Nanobody substitutions against a Clostridium HypC/HybG/HupF family hydrogenase formation chaperone

Target: MGITIPLKVIEIKGNEAVGEINGMRKNVRIDFIDSLEEGDYILINSGVALNKVSKKDALEIKEYMDSMSKL

Starting nanobody, numbered sequentially along the chain: QVQLVESGGGSVQAGGSLRLSCAASGSIFGIFLMGWYRQAPGKQRELVAAIFSDGSTSYADFVKGRFTISRDNAKNTVYLQMNSLKPEDTAVYYCKAIQLASSSRGTSDSYWGQGTQVTVSS

The two are predicted to dock like this:
Amino acid sequence: MGITIPLKVIEIKGNEAVGEINGMRKNVRIDFIDSLEEGDYILINSGVALNKVSKKDALEIKEYMDSMSKL
Amino acid sequence: QVQLVESGGGSVQAGGSLRLSCAASGSIFGIFLMGWYRQAPGKQRELVAAIFSDGSTSYADFVKGRFTISRDNAKNTVYLQMNSLKPEDTAVYYCKAIQLASSSRGTSDSYWGQGTQVTVSS
């Protein structure tokens, strides 16, 4: 199973969006998300947005992900 | 609504072990992760460990293999096995869950347990 990561939505173009985490931009499919706006946060897996998440939850998920690396 | 109930805290000598439990109940569908935070007096809350819905785990650096998070899906319960405890592990340990919406229009919610005290004496 690929890793699920949080992104902040920067730009929306039809069924795709550009999201950002740690300065890295990723293109994602957003077919399953209604009412998505720039500035919203999403969880993605394998280039597909699975869920919208609150900013608070996205930042906490990111905190867990950042803590996974010791090196 | 999700309810989280922690148990397993207590007092132990340095070098000892404790097993914390966090049972989730209520509307538990869509829980994406469950995890543990701790807060010692005068210190900021800090991440300890988390387990994601896909079974992957995350640990804080200070854990260094001493703690293990696991899940029993039949009981909707997450465990934190804490070995080789040190006085600096003394804190209130909180369970947290992040739940994803079941609809394409919803967003996530998060829930906290009440906390359980862990005290490690030298």

All structures and binding outcomes here are computed, and none has been tested experimentally.

1. Q: In CDR3, binder G106 grazes target K52 and binder S110 hydrogen-bonds to target D57. What follows from G to D at position 106 and S to N at position 110?

A: A predicted loss, with no reliable pose. The loop may need glycine's flexibility or serine's short reach. The starting design remains the parent.

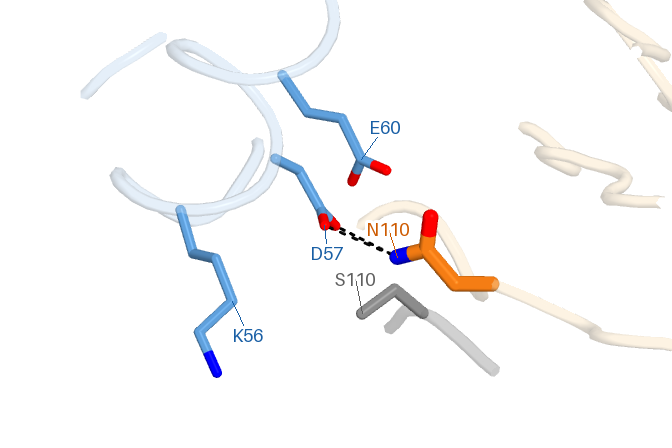
S to N at position 110 near target K56, D57 and E60, with the old side chain gray, the new one orange and target residues blue. Each close-up shows one of several predicted models, with close polar atoms joined by dashes; the text follows the consensus of the predictions, so the two can differ.

2. Q: Binder S58 in CDR2 bonds to the backbone of target Y64 and contacts M68. How does S to T at position 58 fare with G to Y at position 106, beside target K52?

A: The pair is expected to hurt, and its placement is uncertain. Both trials replacing G106 have lost, hinting that a side chain fits poorly there.

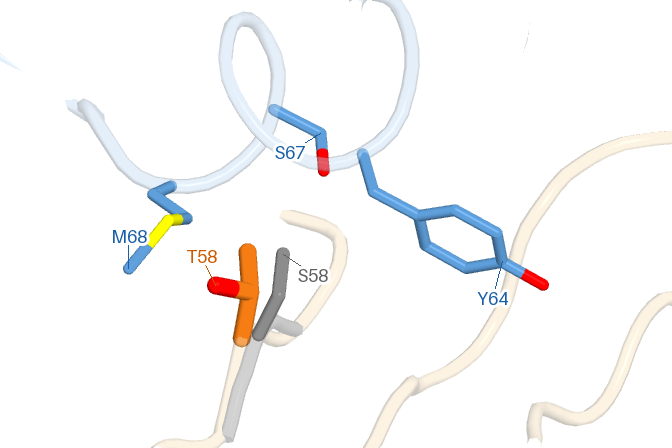
S to T at position 58, overlaid on the parent's pose, near target Y64, S67 and M68.

3. Q: Binder F32 in CDR1 rests against target T4, L43 and I61, while binder Y59 brushes S67. What about F to Y at position 32 with Y to Q at position 59?

A: This is a predicted gain and becomes the parent. Y32 keeps L43 and I61 and bonds to the T4 backbone, Q59 still only brushes S67, and binder F52 and D54 pick up target I3. Either substitution could be responsible.

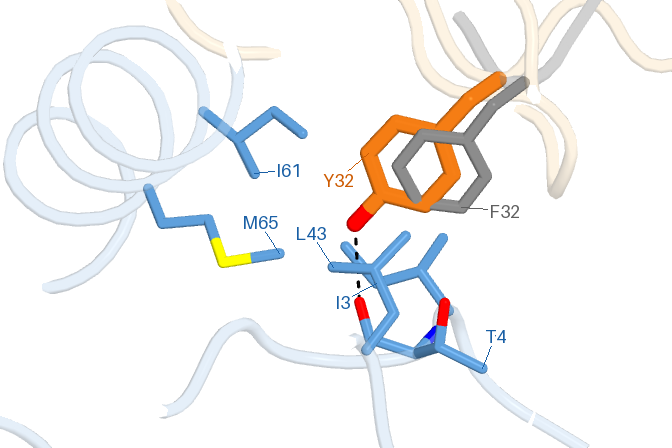
F to Y at position 32 among target T4, L43 and I61.

4. Q: In CDR3, L100 contacts target L43 and N51, and T107 lies against K52, bonding to the K52 and S54 backbones. What happens with L to F at position 100 and T to V at position 107?

A: A large predicted loss follows, without a dependable pose. Valine lacks threonine's hydroxyl, and phenylalanine may crowd the target's strands.

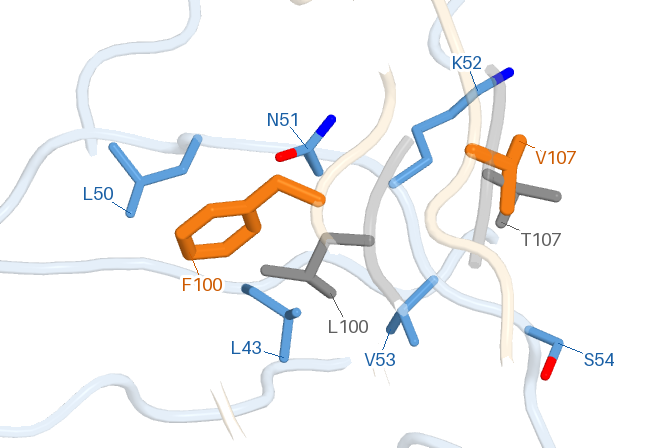
L to F at position 100 and T to V at position 107 near target L43, N51, K52 and S54.

5. Q: In CDR2, F52 covers target I3, Y64, M65 and M68, while S53 has no lasting contact. How do F to L at position 52 and S to I at position 53 compare with the parent?

A: They are expected to hurt. Neither new residue holds onto the target, and binder Y37 and D54 lose Y64 and I3, respectively. Leucine probably fills this hydrophobic patch less well than a ring.

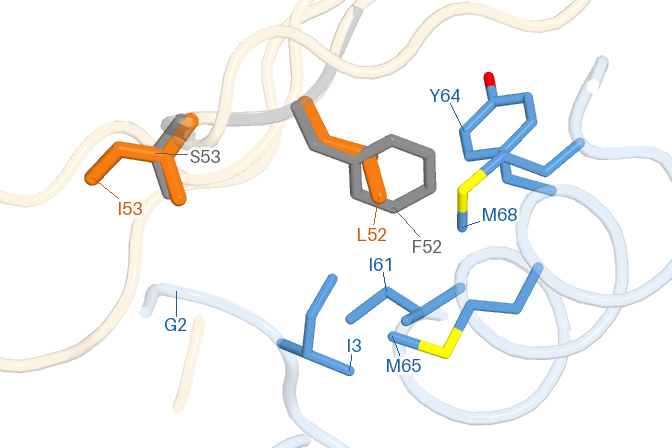
F to L at position 52 and S to I at position 53 near target I3, Y64, M65 and M68.

6. Q: Binder F52 sits on that same patch, and I98 in CDR3 contacts target D57 and I61. What comes of F to M at position 52 with I to Y at position 98?

A: The result is a predicted loss. Y98 keeps both contacts and adds a hydrogen bond to E60, but M52 retains only I3, and binder L100 leaves L43 and N51. Reduced coverage at 52 is a plausible cause.

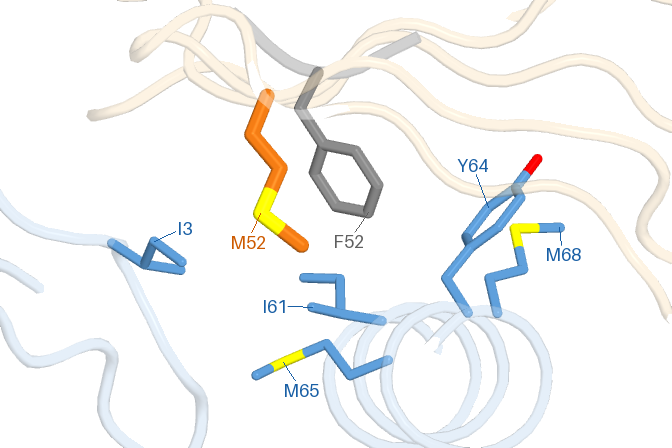
F to M at position 52 beside target I3, Y64, M65 and M68.

7. Q: Binder Y32 engages target T4, L43 and I61, whereas S56 in CDR2 skims I3 and M68. What of Y to P at position 32 and S to T at position 56?

A: These are expected to hurt badly, and no pose is trustworthy. Proline removes the aromatic surface and constrains the backbone, making it the likelier cause.

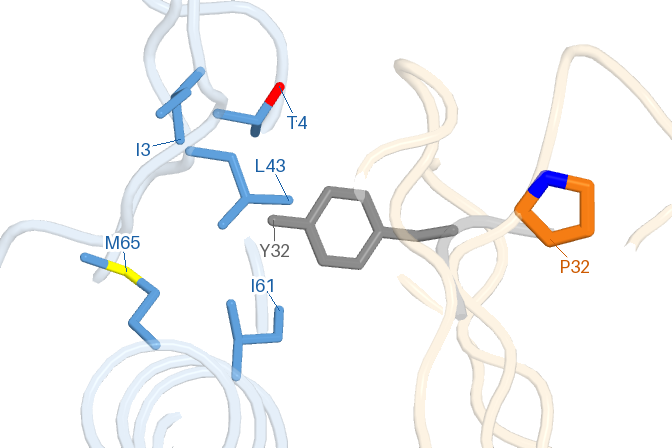
Y to P at position 32 near target T4, L43 and I61.

8. Q: Binder S108 in CDR3 bonds to target K52, S54 and D57 and contacts V53. What if S to A at position 108 accompanies F to A at position 52, over target I3, Y64, M65 and M68?

A: The predicted loss is large and the pose unresolved. A hydroxyl and a ring disappear together, so their costs cannot be separated.

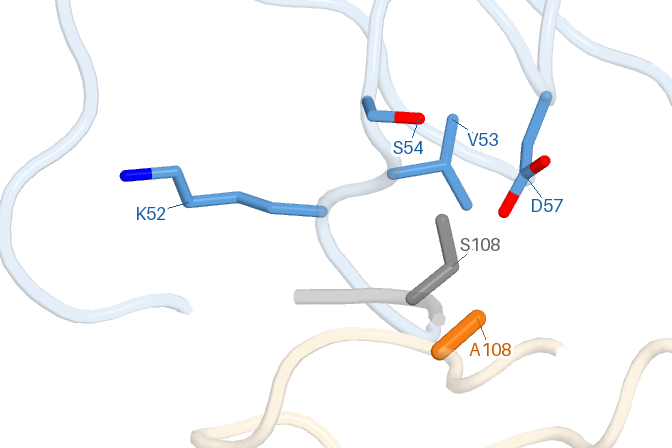
S to A at position 108 near target K52, V53, S54 and D57.

9. Q: Binder S104 in CDR3 hydrogen-bonds to target D34, including backbone to backbone. What does S to L at position 104 do?

A: Alone, it brings a large predicted loss, with no credible pose. Leucine's bulky, nonpolar side chain probably suits this acidic loop poorly.

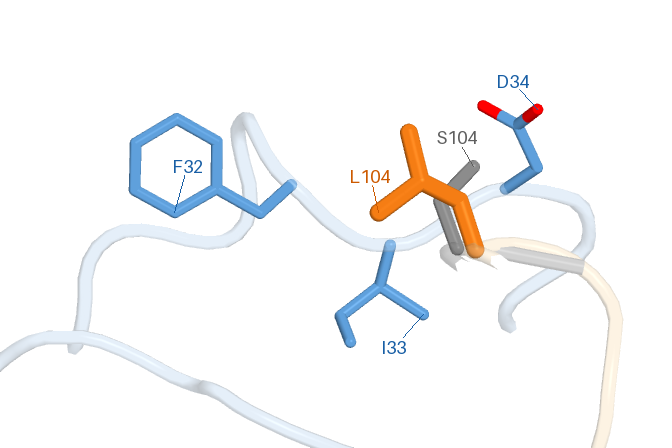
S to L at position 104 beside target F32, I33 and D34.

10. Q: Binder D54 in CDR2 touches target I3 and bonds to its backbone, and binder S110 bonds to D57. How do D to T at position 54 and S to R at position 110 fare?

A: They are expected to hurt greatly, leaving the placement in doubt. Arginine could pair with D57 in principle, but may be too long here; losing D54 could also matter.

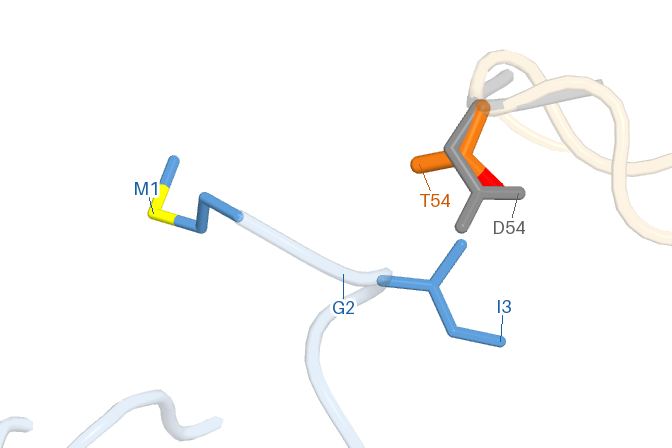
D to T at position 54, overlaid on the parent's pose, near target M1, G2 and I3.

11. Q: In CDR3, G106 and D109 only graze target K52 and D57, respectively. What follows from G to T at position 106 and D to S at position 109?

A: A large predicted loss, again without a reliable pose. Such faint contacts do not explain it, though glycine may permit a loop shape that other residues resist.

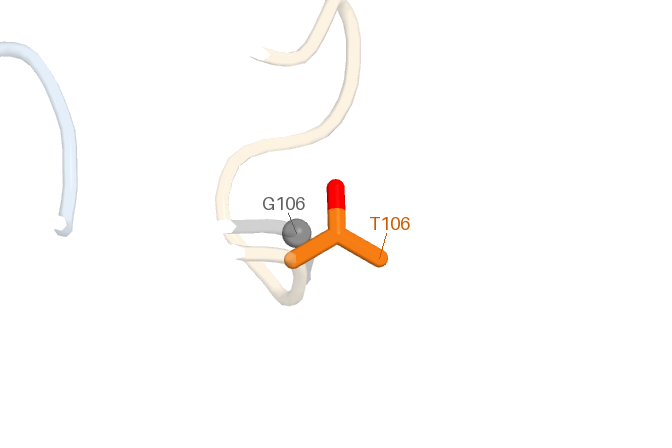
G to T at position 106, with no target residue near enough to draw.

12. Q: Binder Y32 meets target T4, L43 and I61, and binder S108 meets K52, V53, S54 and D57. What about Y to F at position 32 with S to R at position 108?

A: The pair is expected to hurt severely, and its pose is uncertain. The starting design accommodated F32, so crowding by arginine is the stronger suspect.

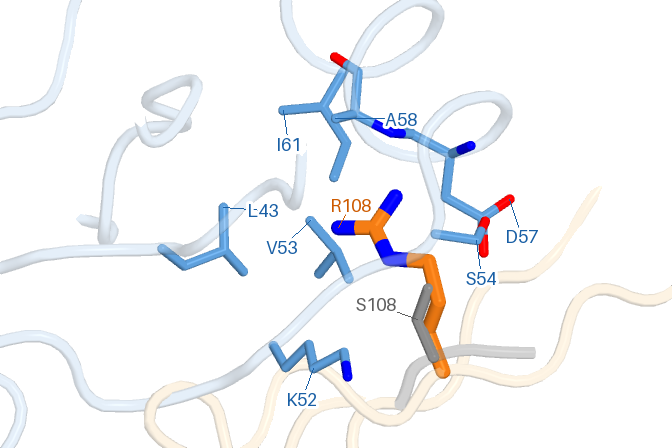
S to R at position 108, overlaid on the parent's pose, near target V53, S54 and D57.

13. Q: Binder I98 lies against target D57 and I61. What does I to Y at position 98 do by itself?

A: It gives a large predicted gain and becomes the parent. Y98 keeps both contacts and bonds to E60, while binder K96 gains a salt bridge to D57 and L33 shifts from Y64 to I61. A ring with a polar tip seems to suit this partly acidic helix, which points to M52 as the liability in trial 6.

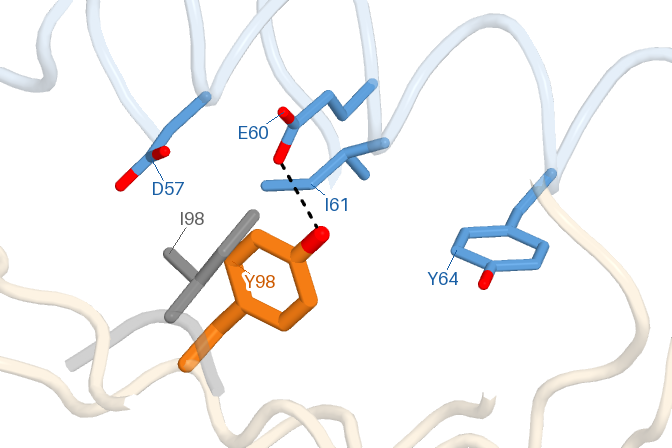
I to Y at position 98 beside target D57, E60, I61 and Y64.

14. Q: Binder S56 skims target I3 and M68; binder S108 now contacts V53 and pairs with the K52 backbone. What happens with S to M at position 56 and S to L at position 108?

A: The predicted loss is large. M56 reaches M68 and L108 adds L43, but binder F52 and D54 lose I3. The added bulk may shift the binder out of position.

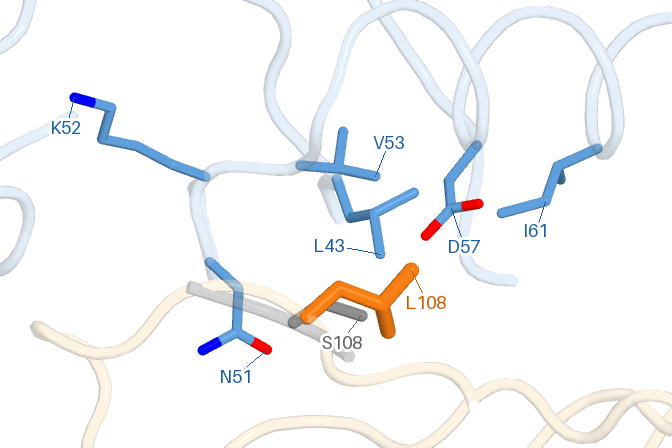
S to L at position 108 near target L43, K52 and V53.

15. Q: Binder Y32 now rests on target T4, L43 and I61 without its backbone bond, and A50 in CDR2 touches Y64. How do Y to F at position 32 and A to G at position 50 fare?

A: They yield a predicted gain and form the new parent. F32 keeps the same partners, so the hydroxyl appears dispensable. G50 hardly reaches Y64, but binder L33 and F52 now contact it, and Q59 pairs with the S67 backbone. Removing a methyl may let the helix settle closer, though neither substitution is tested alone.

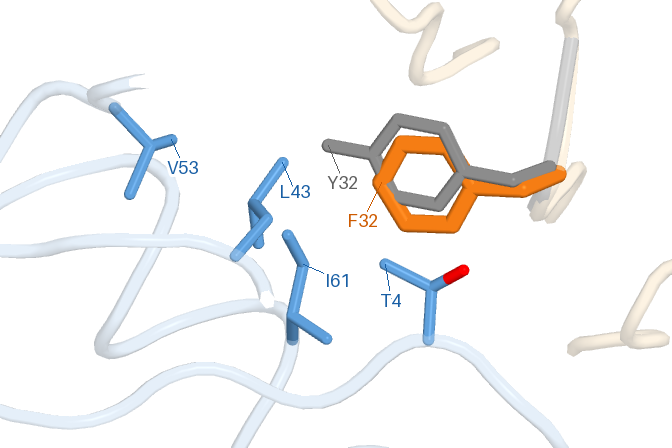
Y to F at position 32 near target T4, L43 and I61.

16. Q: Binder F52 spans target I3, Y64, M65 and M68, and binder S108 pairs with the K52 backbone. What about F to L at position 52 with S to V at position 108?

A: This is expected to hurt. V108 adds L43, N51 and V53, but L52 misses Y64, binder F32 loses T4, and binder S58 and Q59 lose their bonds to the Y64 and S67 backbones. Again the ring at 52 appears hard to replace, although valine may contribute.

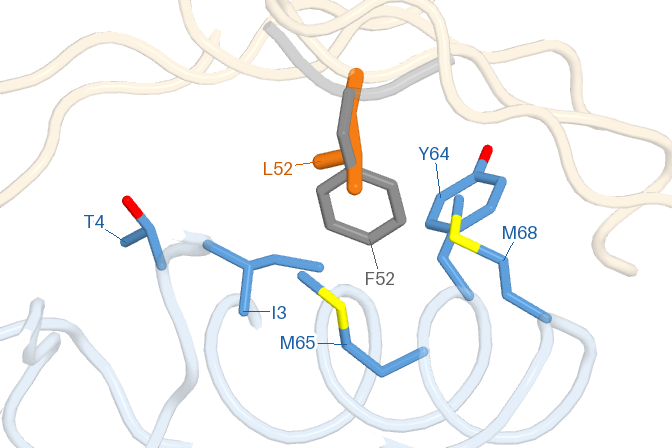
F to L at position 52 beside target I3, Y64, M65 and M68.

17. Q: Binder A101 in CDR3 bonds through its backbone to target N51. What does A to G at position 101 do?

A: Predicted binding is essentially unchanged, and the parent stays. G101 keeps the bond, which needs no side chain.

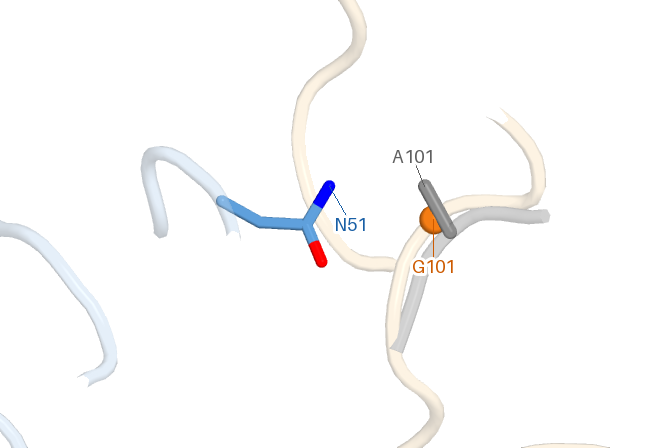
A to G at position 101 beside target N51.

18. Q: Binder S56 just brushes target M68. What follows from S to T at position 56?

A: The prediction is about level, so the parent is retained. T56 sits more firmly against M68, apparently to little benefit.

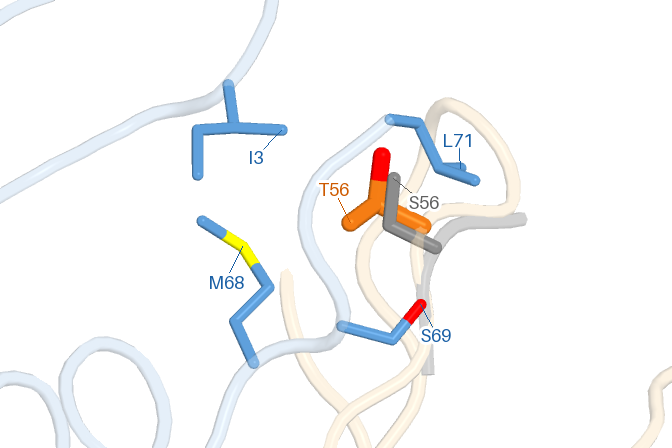
S to T at position 56 near target I3, M68 and S69.

The best design comes from trial 15 and carries A to G at position 50, Y to Q at position 59 and I to Y at position 98. It shows a large predicted gain over the start, with a confidently modelled interface.

Final nanobody: QVQLVESGGGSVQAGGSLRLSCAASGSIFGIFLMGWYRQAPGKQRELVAGIFSDGSTSQADFVKGRFTISRDNAKNTVYLQMNSLKPEDTAVYYCKAYQLASSSRGTSDSYWGQGTQVTVSS

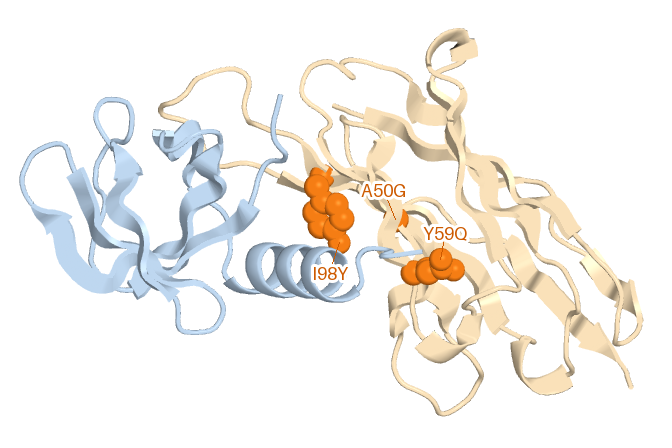
The final complex, with the target pale blue, the binder pale orange and side chains differing from the start as orange spheres.

The predictions favor aromatic residues at three binder positions: F or Y at 32 against target T4, L43 and I61; F at 52 over I3, Y64, M65 and M68; and Y at 98, along the helix and bonded to E60. Binder K96 and S110 complement the acidic D57 and E60, while L100 covers L43 and L50. G50 and Q59 belong to the best design, but their individual value is unknown.

Elsewhere, the predictions favor keeping small binder residues: S58, S104, G106, T107 and S108. Leucine at 104 is expected to hurt by itself. Proline at 32, nonaromatic residues at 52 and replacements at 106, 108 or 110 also look best avoided, although that evidence comes only from paired substitutions.